Designing an antibody against a bacterial archease protein

The target is a bacterial archease domain-containing protein. Its site combines a stretch of beta strands with neighbouring loops and part of a helix.

Target sequence: MEQSAPSWFRELDHTADTGIEVWAESLPELFERAAWGLFAILTDPDTVTPREAVSFELEAPDVQALLVRWLSELNYYHITKRWVFSRFEVQQLSERHLVAQAWGEPIDPARHTIYTEVKAITYHGLKLERRDGQWYARIIFDL

Starting antibody Fv, heavy and light variable domains: VH: QVQLQESGPGLVKPSETLSLTCTVSGFDEDFDYFHWVRQAPGKGLEWLGVISGTGKTSYNTPFTSRLTISVDTSKNQFSLKLSSVTAADTAVYYCARSDDLAMAHWGQGTLVTVSS VL: EIVLTQSPDFQSVTPKEKVTITCRASQSAGKMLHWYQQKPDQSPKLLIKHVSTLESGIPSRFSGSGSGTDFTLTINSLEAEDAATYYCQQSLKTPYTFGQGTKLEIK

Folding the sequences together gives this model.
């Protein structure tokens, strides 16, 4: 994990809950990194070719709900369309709206290993806050 | 209240670089998006590009080789440079700021004429 | 690229009449479709964002509707001050694009 994991990403303890922690200098970057972290739990991002873009236009009551909605929509697309993503770009972000793209490809069993499936992105234990001049998020997944 | 103000030369010679500055009331790295939009005389609006508060850019396809948008947060400014101009680049140039993903705030516009 | 086509290009209208301007997108613009008003020698002014949300300070005679690729701006009782050029614009996918404009004049 440590050698190949980015410095801005950590997996949470595997004993009770699965989740991620991410750090970024801005909220748009944090949203991108959180999305990367979700797919790092699901698969190996290094095996995913960013071949095609899928666009997302999302609305939520506040930025915390928007982050949950973002990850939930990505996970829904993964489950229903059988896709994986490895690159994410927030085009515009407000407190209640997100326009973003995710690059990836259909799952190919010969190239992609799916380690686990996430049933839901939860609000339990959710953190989104500034720490030491950076944005920080902690997100718990329901498997 | 004045939130955005364009400035720069009104006359540019063909083949030279058009350079404009927009002074803004502040930058928020998380939520600010700033646009350049132009309008040739008697014509419609043409989106040129956008820059985020962190300096990320996206340009309209015909301009990707000639257009540079940049930001200077210490001066509350973002800038446009358009190289190798021709008469077709004569237009009123607007800067604009997004609010909730729509261009809610516009500068007054500045006419730039490309002429020998 | 999402191309926006407005209809009509030009319309001469009588005060108090209902005016409808349409915007058709070459592919879905989602809810990221906005309407601007531009009077002669002035900057564009945001009227409606996200298809139907009226911007603060805009008169209630303006409304927006639509979904997918077909969008409409309606002025329910035209005032003389509404003589202007109207543009739709999408911010779903870069490059962001404007419609060609619809000019309204008073008879």

The site centres on target residues Gln91 to His97, with Leu27, Glu57 and Trp135 also within the antibody's reach. Numbering runs sequentially along each chain, without an antibody scheme. Every structure and binding outcome here is computed by a model, and none is measured.

1. What does heavy-chain F31H do in CDR-H1? Prediction: the variant is far less likely to bind than the start. Phe31 rests against target Leu27, Leu93, Ser94 and Glu95, while the histidine variant has no reliable placement. A smaller, more polar ring probably suits the two leucines poorly.

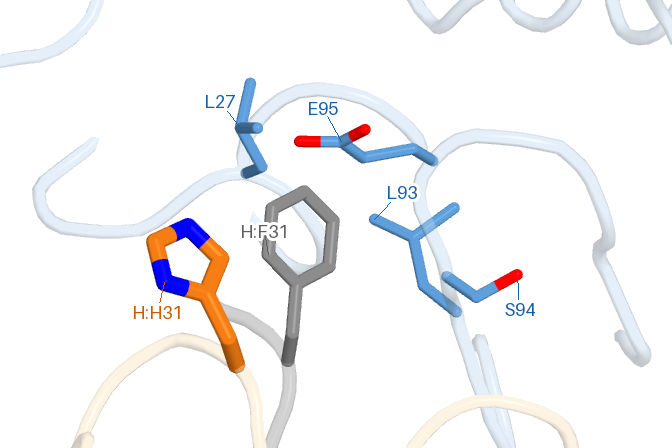
Heavy-chain F31H laid onto the earlier pose, with the old side chain gray, the new one orange, and target Leu27, Leu93, Ser94 and Glu95 blue. Only one of the repeated predictions is pictured each time, with dashes for its possible hydrogen bonds; the discussion ignores those that don't recur across predictions.

2. How does light-chain K93L fare in CDR-L3? Prediction: it comes out far behind. Lys93 only grazes target Gln91 and Gln101, yet with leucine the model cannot settle on a complex. Such faint contacts do not explain the loss.

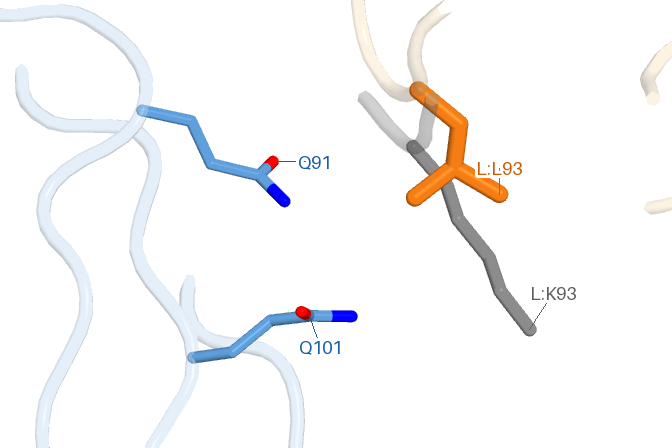
Light-chain K93L beside target Gln91 and Gln101.

3. What about heavy-chain Y33P in CDR-H1? Prediction: binding is much less likely. Tyr33 lies against target Gln91 and Gln92 and hydrogen-bonds to the Leu93 backbone. Proline lacks both the aromatic ring and the hydroxyl, and it constrains the backbone, any of which could explain why no dependable pose emerges.

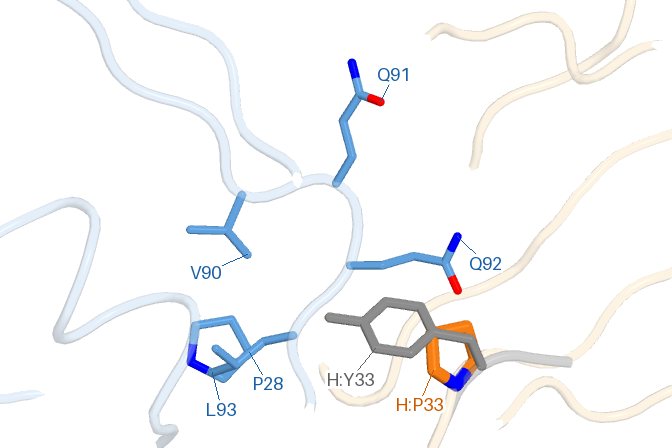
Heavy-chain Y33P overlaid on the earlier pose, with target Pro28 and Val90 to Leu93.

4. What follows from reversing a CDR-H1 charge with heavy-chain E29R? Prediction: the variant comes out ahead and becomes the working design. Both side chains only brush target Glu25 and Ser26, but a positive charge plausibly suits the acidic Glu25 better. Elsewhere, the light-chain Ser91 backbone gains a hydrogen bond to target Gln92, light-chain Lys49 nears the similarly charged target Arg96, and heavy-chain Leu101 leaves target Val99.

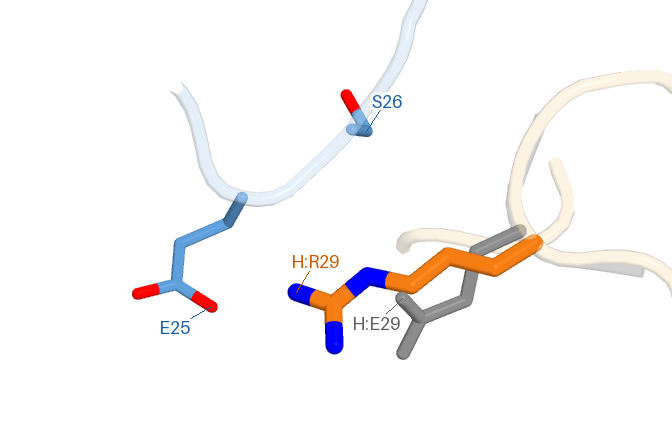
Heavy-chain E29R beside target Glu25 and Ser26.

5. How does heavy-chain D100I play out in CDR-H3? Prediction: it falls far behind the working design. Asp100 hydrogen-bonds to target Ser94 and His97 and forms a salt bridge with Arg96. Isoleucine can do neither, which probably explains why the variant cannot be placed with confidence.

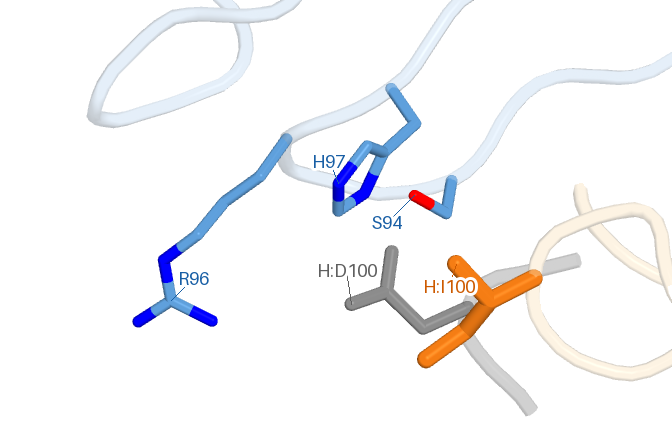
Heavy-chain D100I with target Ser94, Arg96 and His97.

6. What if heavy-chain D30L and T54Y come together? Prediction: the pair is far less likely to bind. Leu30 keeps the packing of Asp30 against target Leu27 and Trp135 but loses its hydrogen bonds to the Leu27 backbone and to Trp135. In CDR-H2, Tyr54 presses on target Ser26, which threonine only skimmed, while light-chain His50 and Ser91 lose their target contacts. The missing hydrogen bonds may matter, but the two swaps are not separated here.

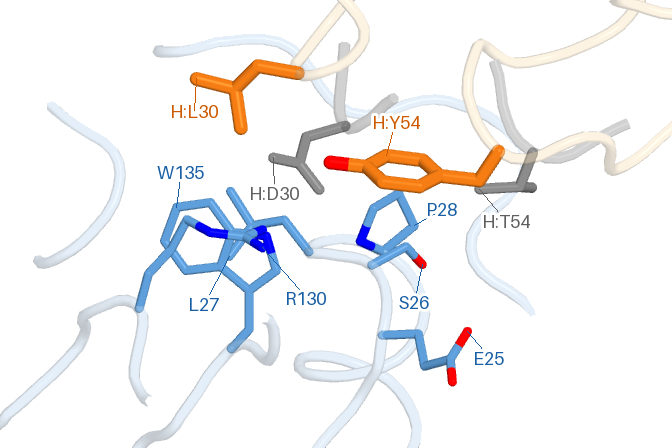
Heavy-chain D30L and T54Y with target residues including Ser26, Leu27 and Trp135.

7. And light-chain S91F with Y96T, both in CDR-L3? Prediction: this variant trails by a wide margin. Phe91 trades a backbone hydrogen bond to target Gln92 for packing, and Thr96 loses both the hydrogen bond and the packing that tyrosine had there. Heavy-chain Tyr33 also loses its bond to target Leu93. New contacts, including one from light-chain Thr94 to target Gln91, apparently do not compensate.

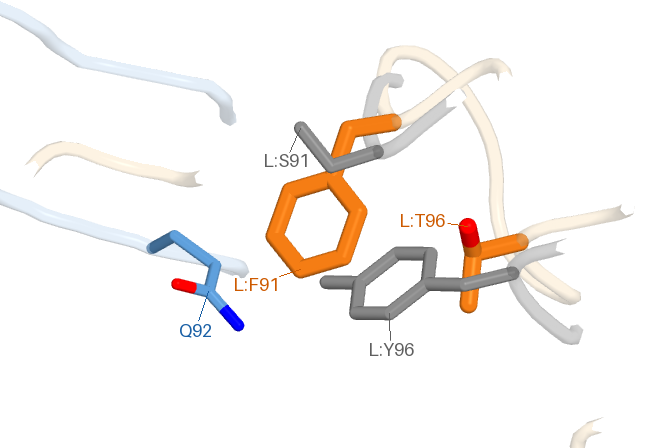
Light-chain S91F and Y96T around target Gln92.

8. What does a larger ring do in heavy-chain Y33W? Prediction: the variant is less likely to bind. Tryptophan keeps contact with target Gln92 and adds Pro28 and Gln91, but the hydrogen bond to the Leu93 backbone goes. Among other shifts, heavy-chain Asp100 loses its salt bridge. Extra packing seems a poor substitute for tyrosine's well-placed hydroxyl.

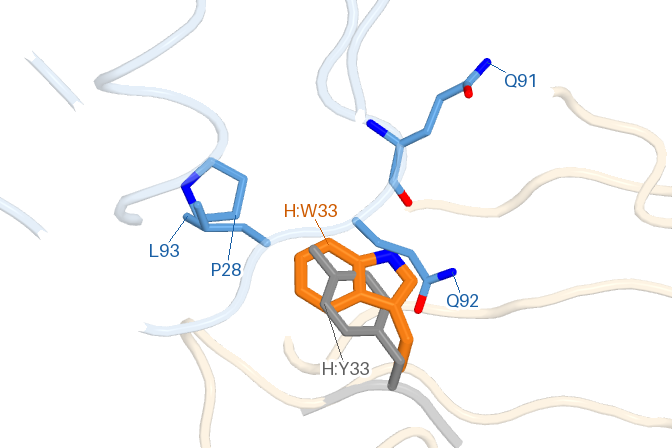
Heavy-chain Y33W with target Pro28, Gln91, Gln92 and Leu93.

9. How do heavy-chain D30F and K56D fare together? Prediction: they come out far behind, with no trustworthy pose. Phenylalanine cannot supply the side-chain hydrogen bonds of Asp30, and the CDR-H2 swap puts an acid where Lys56 lightly touched target Glu32. Either change could be responsible.

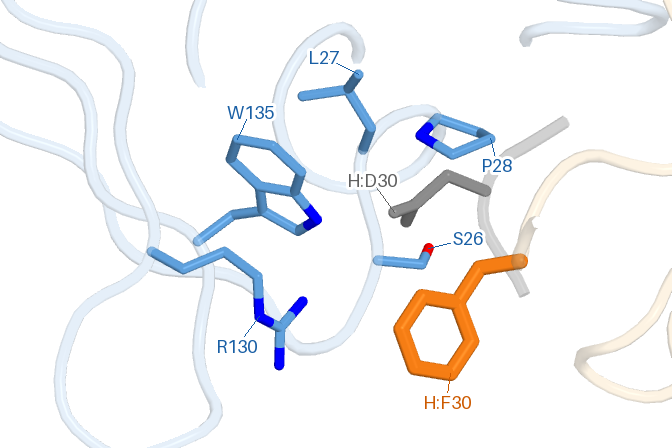
Heavy-chain D30F laid onto the earlier pose, near target Leu27, Arg130 and Trp135.

10. What happens with a small side chain in heavy-chain F31S? Prediction: binding becomes far less likely, and the model finds no convincing arrangement. Serine cannot cover target Leu27 and Leu93 as phenylalanine does. Together with the histidine result, this suggests that the spot favors a large, nonpolar side chain.

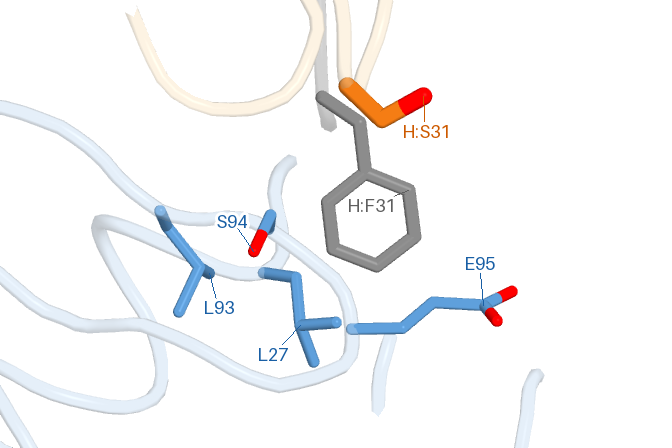
Heavy-chain F31S overlaid on the earlier pose, with target Leu27 and Leu93 to Glu95.

11. What about heavy-chain Y33F plus D100S? Prediction: the variant lands far behind, its placement uncertain. Phenylalanine lacks the hydroxyl for bonding to the target Leu93 backbone, and serine lacks the charge for pairing with target Arg96. Neither swap is tested alone, so the cost cannot be divided between them.

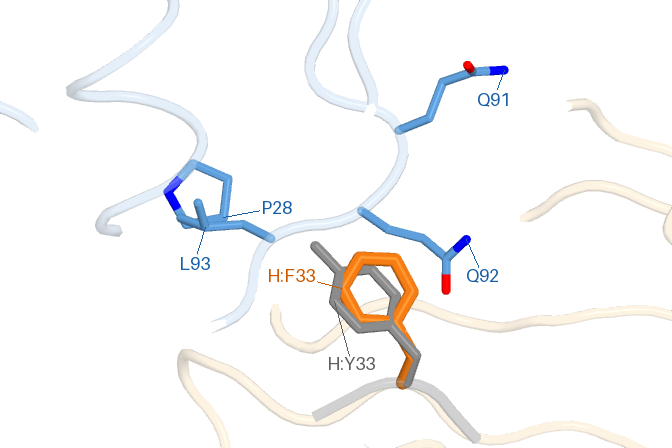
Heavy-chain Y33F laid onto the earlier pose, with target Pro28 and Gln91 to Leu93.

12. What does heavy-chain D30I do by itself? Prediction: it makes binding far less likely, and no reliable complex forms in the model. This single swap shows that position 30 is sensitive in its own right, probably because isoleucine cannot replace the aspartate's hydrogen bonds to target Leu27 and Trp135.

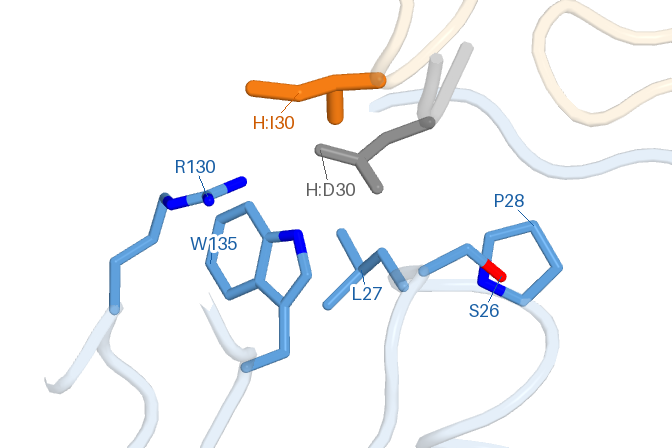
Heavy-chain D30I near target Leu27, Arg130 and Trp135.

13. How does light-chain Y96T fare alone? Prediction: it comes out behind. Tyrosine both hydrogen-bonds to and leans on target Gln92, whereas the shorter threonine holds no lasting target contact. The drop is smaller than in variant 7, suggesting that light-chain S91F adds to the cost there.

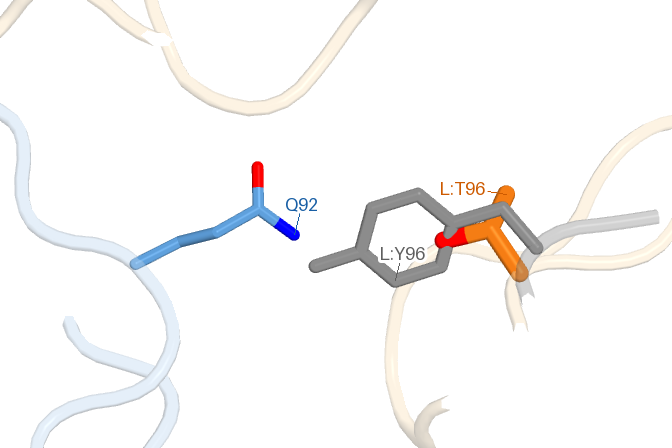
Light-chain Y96T beside target Gln92.

14. What comes of trimming CDR-H2 with heavy-chain T54A? Prediction: the variant is about level, and the swap is not kept. Threonine and alanine both just skim target Ser26, so this side chain seems to contribute little. Elsewhere, heavy-chain Arg29 and Tyr33 gain contacts, while salt bridges to target Arg96 and Glu59 disappear.

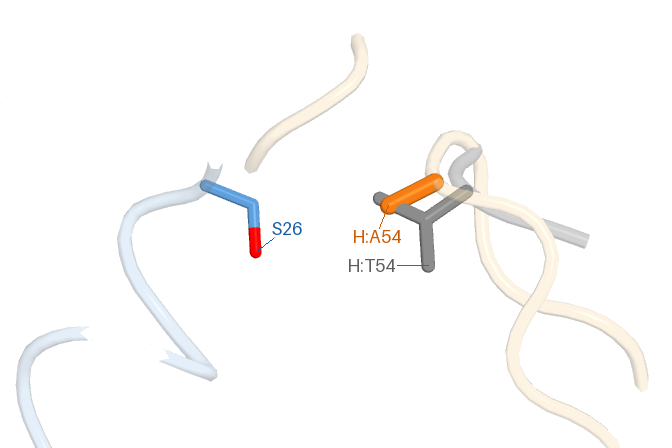
Heavy-chain T54A beside target Ser26.

15. What about a flexible side chain, with heavy-chain D30M? Prediction: the variant is much less likely to bind and has no well-defined pose. Like the other nonpolar replacements here, methionine presumably cannot stand in for the aspartate's hydrogen bonds to target Leu27 and Trp135.

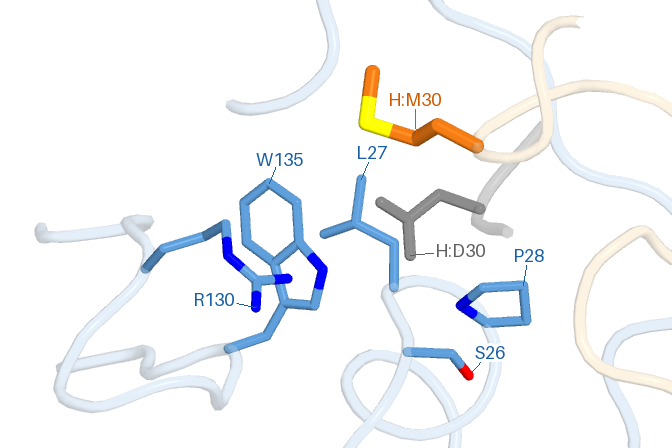
Heavy-chain D30M near target Leu27, Arg130 and Trp135.

16. How do heavy-chain S98N and light-chain E55Q fare together? Prediction: the variant comes out ahead, and both swaps are kept. In the working design, Ser98 in CDR-H3 has no stable target contact, while the longer Asn98 hydrogen-bonds to target Gln92. Light-chain position 55, in CDR-L2, makes no steady contact before or after. The new bond is a plausible cause, but removing the negative charge may also contribute.

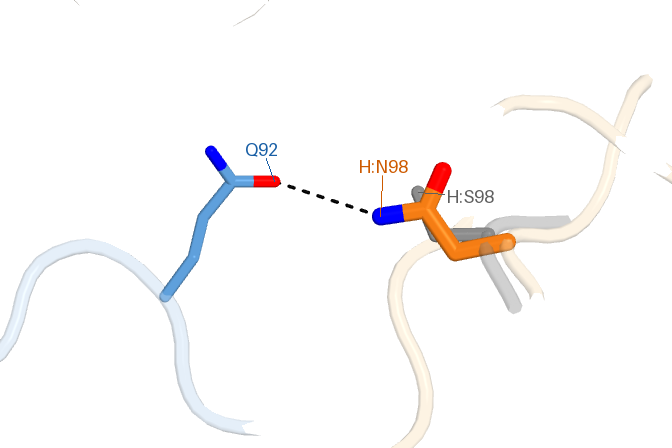
Heavy-chain S98N beside target Gln92.

The best design overall carries heavy-chain E29R and S98N with light-chain E55Q. By the model, it is far more likely to bind than the start, and its interface is predicted with confidence.

Final sequence: VH: QVQLQESGPGLVKPSETLSLTCTVSGFDRDFDYFHWVRQAPGKGLEWLGVISGTGKTSYNTPFTSRLTISVDTSKNQFSLKLSSVTAADTAVYYCARNDDLAMAHWGQGTLVTVSS VL: EIVLTQSPDFQSVTPKEKVTITCRASQSAGKMLHWYQQKPDQSPKLLIKHVSTLQSGIPSRFSGSGSGTDFTLTINSLEAEDAATYYCQQSLKTPYTFGQGTKLEIK

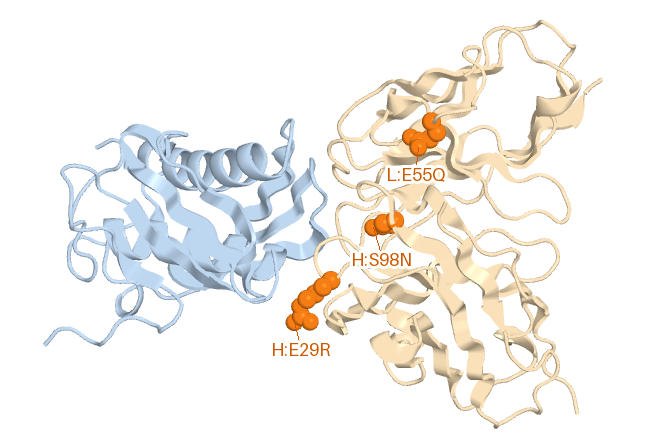
The whole final complex, with the target pale blue, the binder pale orange and the side chains that differ from the start as orange spheres.

So what does this target want? In heavy-chain CDR-H1, the predictions favor Asp30 to hydrogen-bond with target Leu27 and Trp135, a nonpolar Phe31 across target Leu27 and Leu93, and Tyr33 to reach the Leu93 backbone. They also prefer arginine to glutamate at heavy-chain position 29, which forms a salt bridge with target Glu25 in the final complex.

Target Gln92 is best served by hydrogen-bonding partners: light-chain Tyr96, the light-chain Ser91 backbone and possibly heavy-chain Asn98. Beside target Ser94, Arg96 and His97, the model favors the acidic heavy-chain Asp100. Heavy-chain Leu101 and light-chain Met32 and Leu92 add nonpolar packing, though no swap tests them.

The predictions argue against nonpolar replacements for either heavy-chain aspartate, against shrinking the interface aromatics, and against trading hydrogen bonds for bulk. They also favor keeping light-chain Lys93, even though its modelled contacts are faint.